A phenylalanine, the first of an adjacent pair, lay within the largely hydrophobic helical site on the target, a bacterial DUF7793 domain-containing protein. The binder was an 85-residue minibinder with three helices.

Target sequence: MKKLMEETSTQKLYWDEENEIVWGELVFEIQTLEKAIENIDAQERIRDALGKEMTRVLIDMREMKSITREAREYYANQRTCSIQRATALLVKSKVTKVMANFFMGLNKPITPTRMFVEPEEAIQWLTEFSNA

Starting binder sequence: QEETLDELLDRFAKPFEEIIREVREEQEESGGPPKNPDQFWSNLTPDQRKKLMRILENAKEELIDNGFEEEAEELTDVVKIFMNQ

Predicted structure:
């Protein structure tokens, strides 16, 4: 069962108690730097409310249409990586998964990051990482 | 006549891997890889950009020709995200 913990202008953030993951649902199609900061601030507040040093995060990106360069850099920065133990990203299709793996192969993220089409596989992968 | 989506994607992956290898070799000879992803893409030579775009266009055409039209449109969307278009 997921419980809504925070809602920003672009994202709904839930705590999935059974799997112990933070579940983010992008509800707005465009990600800018300002919106990325709001989302990471909310994730930090959730981590603090849960009493953890880091959280395992699943982000449903299937409805996102664009993201600015500054937002991409923000989601990969040291602050973001300090609060996320591992990040699973839900994408629409195998095409997106293959292309994203290609681009991430050029610049490997600091936080363990992996893309999935099937939510169950994302959850199972995240459970392989310890909660902080 | 019935290539699966997985088989098509496997065929496309090899040219992408070759471009990655070529770019890494060129950067290593020039003083090492860039740390900023945007610098990496902006440092592609005109020939490397042309080759990449040709591979992407061919992939889109092959997806359409095999009945994967929705996937071909998704390829375009994903490229925009990573190429900052």
């Amino acid at each position: 069962m997921k419980k809504l913990m925070e809602e920003t202008s672009t994202q709904k953030l839930y705590w999935d108690e059974e799997n112990e993951i933070v579940w983010g649902e992008l509800v707005f199609e465009i990600q800018t730097l300002e919106k990325a900061i709001e989302n990471i601030d909310a994730q930090e507040r959730i981590r603090d409310a849960l009493g953890k040093e880091m959280t395992r995060v699943l982000i449903d990106m299937r409805e996102m249409k664009s993201i600015t360069r500054e937002a991409r850099e923000y989601y990969a920065n040291q602050r973001t990586c300090s609060i996320q133990r591992a990040t699973a990203l839900l994408v629409k299709s195998k095409v997106t998964k293959v292309m994203a793996n290609f681009f991430m192969g050029l610049n490997k993220p600091i936080t363990p990051t992996r893309m999935f089409v099937e939510p169950e596989e994302a959850i199972q992968w995240l459970t392989e990482f310890s909660n902080a | 006549q019935e290539e699966t989506l997985d088989e098509l994607l496997d065929r496309f992956a090899k040219p992408f891997e070759e471009i990655i290898r070529e770019v890494r070799e060129e950067q290593e000879e020039s003083g090492g890889p860039p740390k900023n992803p945007d610098q990496f893409w902006s440092n592609l030579t005109p020939d490397q950009r042309k080759k990449l775009m040709r591979i992407l266009e061919n992939a889109k055409e092959e997806l359409i020709d095999n009945g994967f039209e929705e996937e071909a449109e998704e390829l375009t969307d994903v490229v925009k995200i990573f190429m900052n278009q």

All structures and outcomes below were computed by a predictive model, and none was measured experimentally. Each design was made from, and compared with, the best sequence so far, termed the parent.

## Design 1

The verdict on p.Lys35His/p.Pro37His/p.Ile81Val was reduced predicted binding. In the parent, loop residue Pro37 rested against target Asn107, Lys35 grazed it, and Ile81 in helix 3 made a backbone hydrogen bond to target Arg72. The variant could not be placed reliably, leaving the cause unresolved.

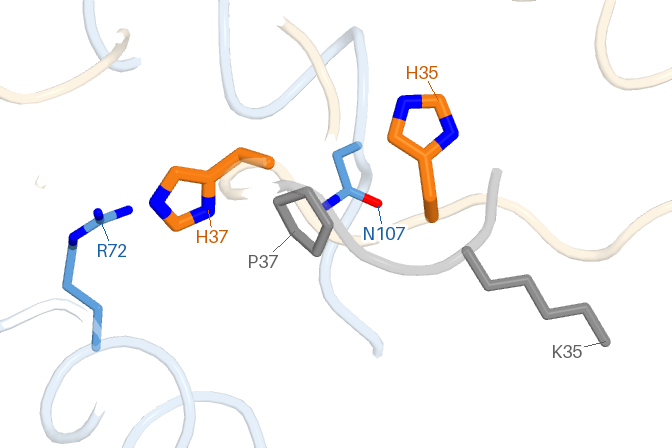
Mutations p.Pro37His and p.Lys35His with target Arg72 and Asn107; close-ups show old side chains in gray, new ones in orange and target residues in blue. Here and below, any dashes link polar atoms that lie close in one sampled model; the text follows the consensus of the predictions, so the two can differ.

## Design 2

The combination p.Ile20Leu/p.Ile81Thr/p.Phe82Tyr left the predicted interaction essentially unchanged. In helix 1, Leu20 kept isoleucine's contacts with target Phe102 and Leu106 and added Gly105. Tyr82 still covered target Ala100 and Phe103, whereas Thr81 only brushed target Arg72. Retained hydrophobic packing plausibly explained the tie, and the parent was kept.

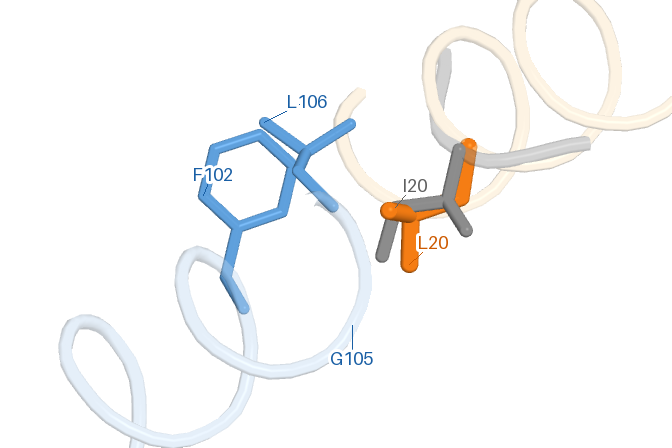
Mutation p.Ile20Leu with target Phe102, Gly105 and Leu106.

## Design 3

As for p.Asp38Tyr/p.Glu74Leu/p.Asn84Tyr, the binder was predicted to bind worse. Loop residue Asp38 had formed salt bridges with target Arg69 and Arg72, although close to the like-charged Glu73. Glu74 had hydrogen-bonded to target Ser93, while Asn84 had no consistent partner. Losing two carboxylates may have mattered, but no dependable pose emerged.

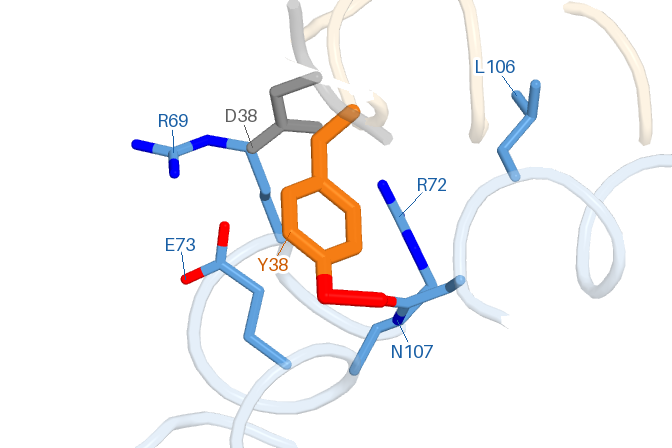
Mutation p.Asp38Tyr with target Arg69, Arg72 and Glu73.

## Design 4

Introducing p.Leu9Glu/p.Leu63Val/p.Glu71Tyr gave a binder predicted to be poorer than the parent. Leu9 in helix 1 had packed against target Lys94, Val95 and Val98, and Glu71 against Val95; Leu63 made no lasting contact. A charge beside two valines was a plausible liability, though the mutations were inseparable and the pose uncertain.

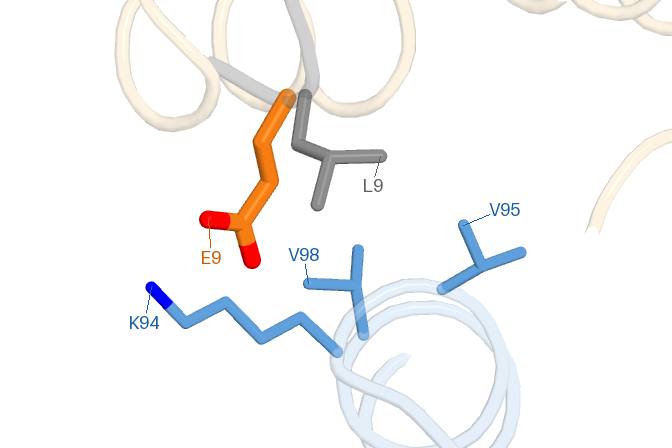
Mutation p.Leu9Glu, overlaid on the parent's pose, with target Lys94, Val95 and Val98.

## Design 5

By the model's reckoning, p.Ile20Lys/p.Phe40Pro/p.Asn43His was a far stronger binder. Lys20 lay along target Phe102, Gly105 and Leu106, presumably using its aliphatic stem. In the loop, Pro40 exchanged phenylalanine's packing on target Leu106 for a backbone hydrogen bond to Asn107. His43, replacing an unengaged asparagine, hydrogen-bonded to the target Leu106 backbone and packed against Asn107. Binder Ile19, Trp41 and Leu52 also gained contacts.

The binder appeared to grip the end of the target helix more fully, although no single mutation could be credited. This design became the parent.

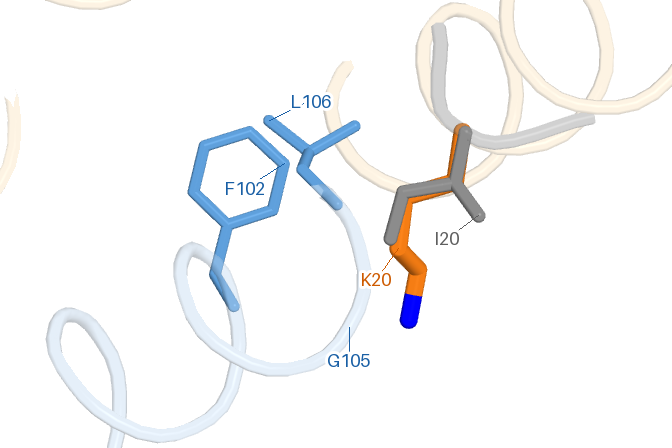
Mutation p.Ile20Lys with target Phe102, Gly105 and Leu106.

## Design 6

The verdict on p.Leu9Ser/p.Ile19Leu/p.Leu52Val was sharply reduced predicted binding. Ser9 scarcely reached target Lys94 and Val98, where leucine had packed, and Leu19 loosened its hold on target Phe102. In helix 2, Val52 traded target Phe102 and Leu106 for Phe103. Contacts gained elsewhere apparently did not compensate for this thinner hydrophobic cover.

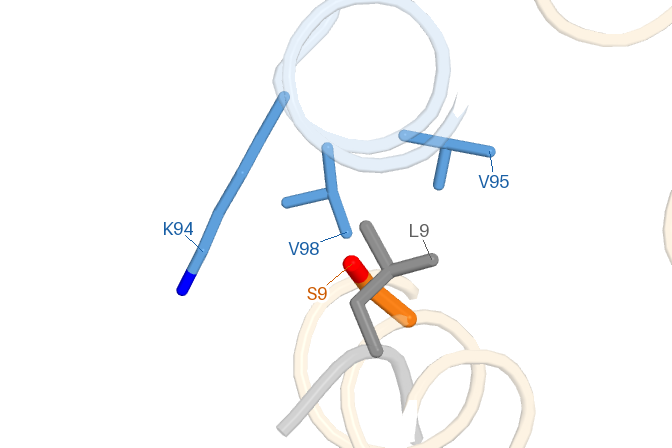
Mutation p.Leu9Ser with target Lys94, Val95 and Val98.

## Design 7

Mutation p.Arg24His weakened the predicted interaction. Arg24 in helix 1 had no regular partner in this parent, whereas histidine hydrogen-bonded to the target backbone at Gly105 and Leu106 and touched Lys108. However, binder Trp41 lost target Leu106 and Asn107, and His43 lost its Asn107 packing, suggesting that the new bonds came at the loop's expense.

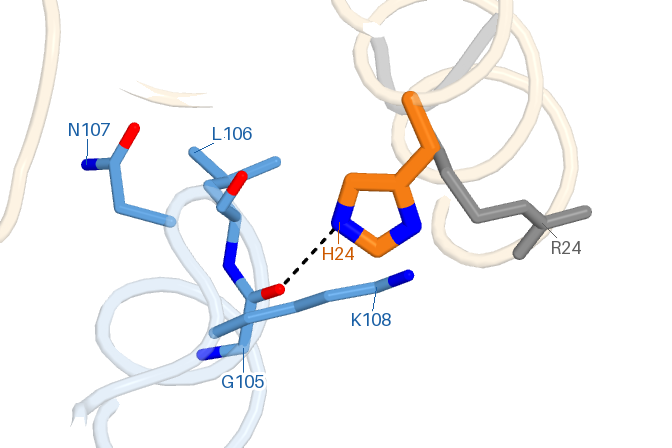
Mutation p.Arg24His with target Gly105, Leu106, Asn107 and Lys108.

## Design 8

With p.Phe16Leu, the binder was expected to bind about as well as before. Leucine preserved this helix 1 position's packing against target Met99 and Phe102, while the pose shifted and other contacts were exchanged. An aromatic ring therefore seemed dispensable here, but the mutation was not retained.

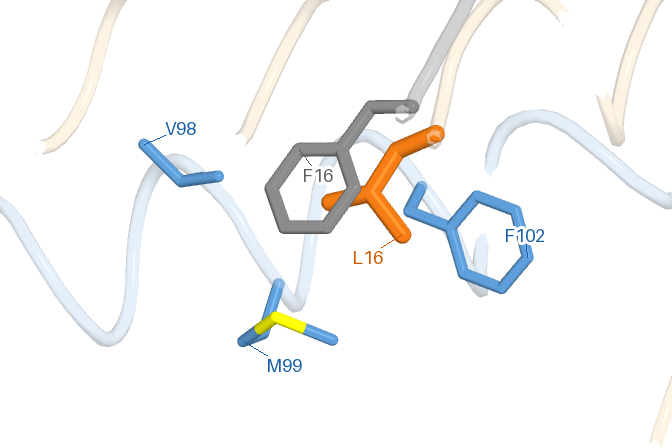
Mutation p.Phe16Leu with target Val98, Met99 and Phe102.

## Design 9

Placing p.Lys20Leu/p.Asp38Ser/p.Phe82Met in the binder gave a likely poorer design. Leu20 met the same target residues as lysine, and Ser38 hydrogen-bonded to target Glu73 where aspartate had become idle. Met82 kept target Ala100 and Phe103 but lost Met104. That reduced coverage, or the loss of binder Val23 and Trp41 packing on target Leu106, may have contributed.

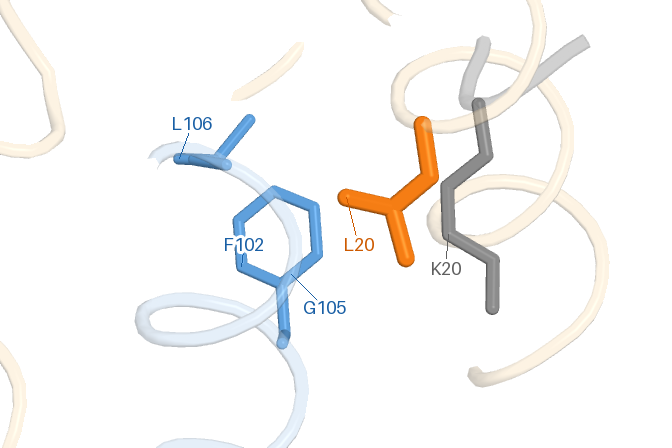
Mutation p.Lys20Leu with target Phe102, Gly105 and Leu106.

## Design 10

By the model's reckoning, p.Leu52Val alone produced a much weaker binder. Leucine had spanned target Phe102 and Leu106, but the shorter valine reached only Phe102. Binder Trp41 also lost target Leu106 and Asn107, so leucine's length probably helped hold this hydrophobic cluster together.

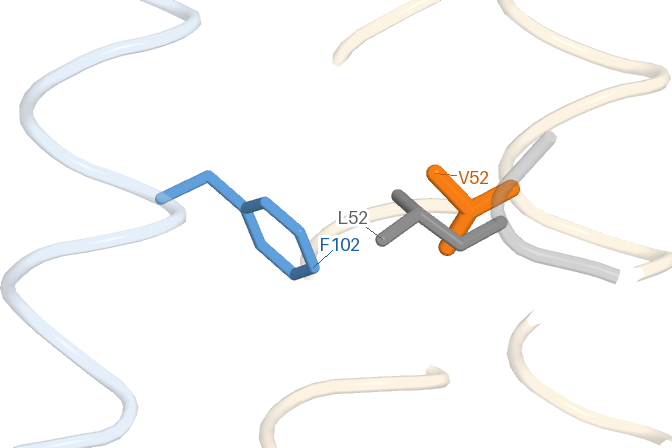
Mutation p.Leu52Val with target Phe102.

## Design 11

The verdict on p.Ile19Leu alone was greatly reduced predicted binding. Isoleucine had packed against target Phe102, whereas its isomer made no persistent contact, and the binder loop lost interactions with target Leu106 and Asn107. Side-chain branching apparently mattered even at constant size. Two of the three mutations in design 6 were thus damaging individually.

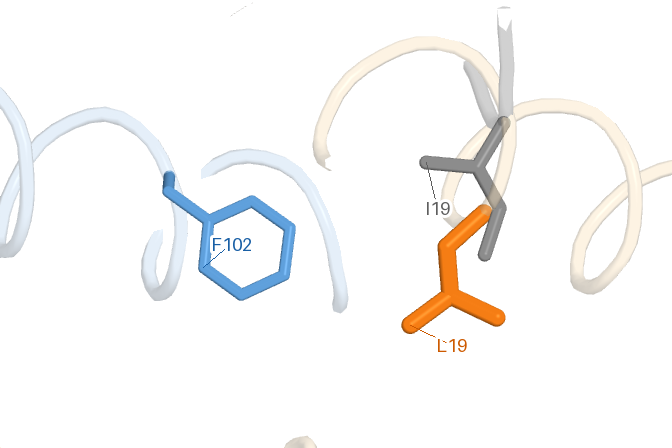
Mutation p.Ile19Leu with target Phe102.

## Design 12

Mutation p.Asp6Glu markedly weakened the modelled interaction. Asp6 in helix 1 had packed against target Lys94 and formed a salt bridge with it; glutamate did neither. Distant contacts, including binder Leu52 with target Leu106, also disappeared. The extra methylene probably misplaced the carboxylate despite conserving its charge.

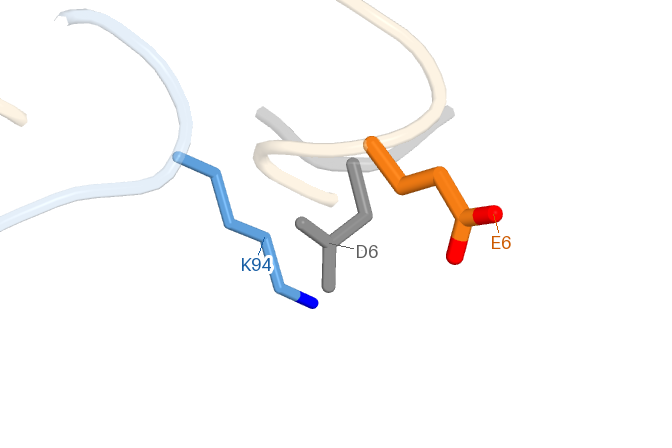
Mutation p.Asp6Glu with target Lys94.

## Design 13

As for p.Leu9Ile, the binder ended up with far worse predicted binding. Isoleucine retained target Lys94 and Val98 and added Val95, so local contacts did not explain the result. Binder Trp41, Leu52 and Val79 each lost a contact, perhaps because β-branching altered how helix 1 sat on the target.

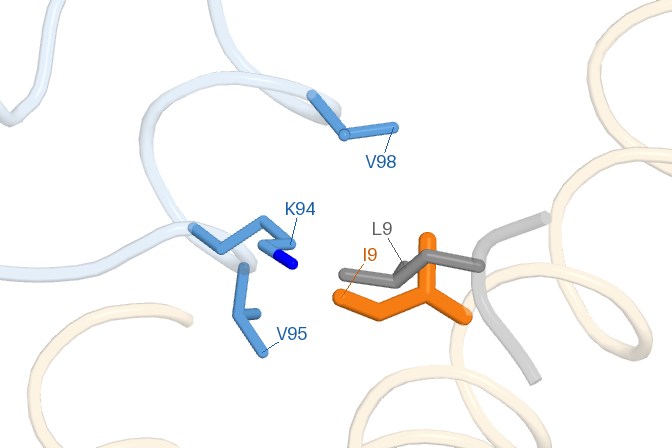
Mutation p.Leu9Ile with target Lys94, Val95 and Val98.

## Design 14

The binder carrying p.Pro40Arg/p.Trp41Tyr/p.Ile81Lys was predicted to be on par with the parent. Tyr41 reproduced tryptophan's packing against target Phe103, Leu106 and Asn107 and added a hydrogen bond to the Phe103 backbone. Arg40 forfeited the bond to target Asn107 and approached the like-charged Arg72, from which Lys81 largely withdrew. Gains and losses may have cancelled, and the parent stood.

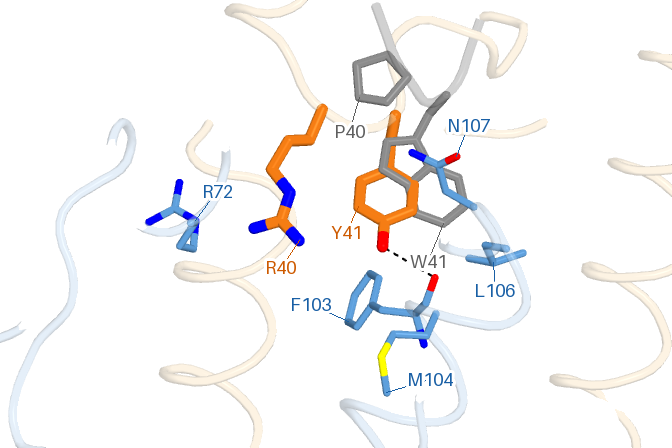
Mutations p.Trp41Tyr and p.Pro40Arg with target Arg72, Phe103, Leu106 and Asn107.

## Design 15

By the model's reckoning, the p.Leu75Met variant was a much stronger binder. Both residues packed against target Met99 from helix 3, so the contacts offered no explanation. The flexible, unbranched methionine may simply have fitted more closely. This design became the parent.

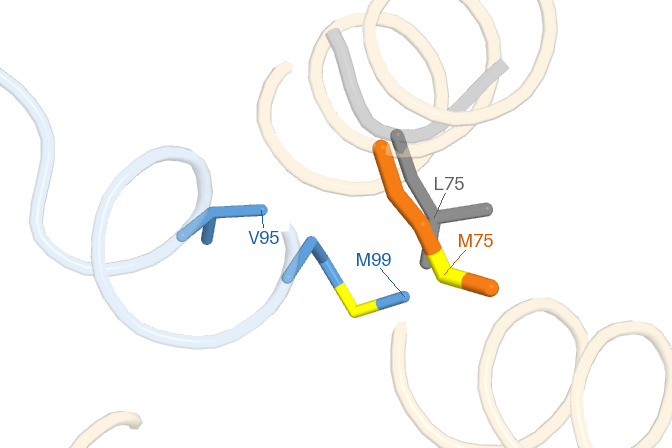
Mutation p.Leu75Met with target Val95 and Met99.

## Design 16

The verdict on p.Leu5Gln/p.Leu9Ala/p.Leu56Ile was severely reduced predicted binding. Gln5 replaced packing on target Val95 with a hydrogen bond to the Lys94 backbone, and Ala9 exchanged target Val98 for Val95. In helix 2, Ile56 kept target Phe103 and added Met99. The pose shifted, and binder Lys20 and Pro40 lost contacts. Removing hydrophobic bulk from helix 1 was a plausible but unisolated cause.

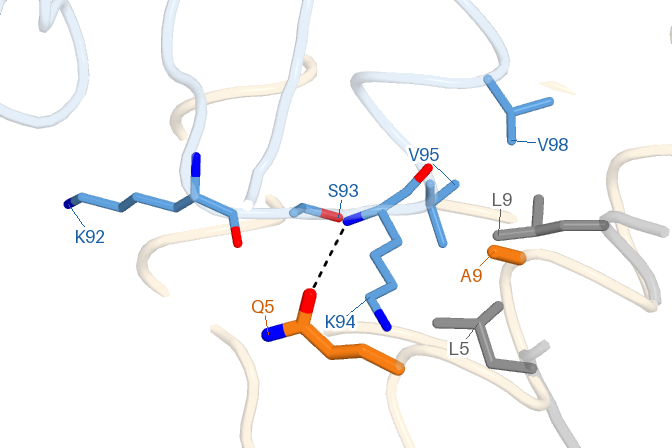
Mutations p.Leu9Ala and p.Leu5Gln with target Lys94, Val95 and Val98.

## What the predictions favored

Design 15, carrying p.Ile20Lys/p.Phe40Pro/p.Asn43His/p.Leu75Met, was the best overall, with a confidently modelled interface and far better predicted binding than the starting sequence.

Final binder sequence: QEETLDELLDRFAKPFEEIKREVREEQEESGGPPKNPDQPWSHLTPDQRKKLMRILENAKEELIDNGFEEEAEEMTDVVKIFMNQ

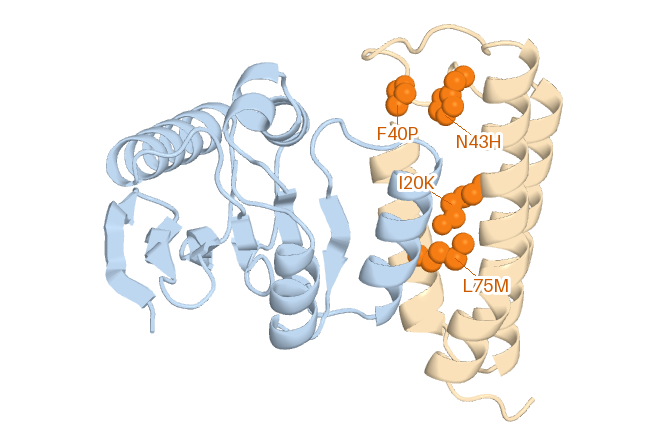
The final complex, with the target in pale blue, the binder in pale orange and side chains differing from the start as orange spheres.

The predictions favored closely fitted hydrophobic cover of the target helix: binder Leu9 on target Val98, Met75 on Met99, Ile19 on Phe102, and Leu52 across Phe102 and Leu106. At the margins, they favored binder Asp6 opposite target Lys94 and, as a set, Lys20, Pro40 and His43 around target Gly105 to Asn107.

Binder position 16 accepted phenylalanine or leucine. Aromatic residues at binder positions 41 and 82 suited target Phe103, with tyrosine tolerated at each in combined designs.

The changes to avoid were shortening Leu52, lengthening Asp6, swapping leucine and isoleucine at positions 9 or 19, and placing histidine at 24. Every design that replaced Leu9 fared worse, and added hydrogen bonds did not improve predicted binding where existing packing was lost.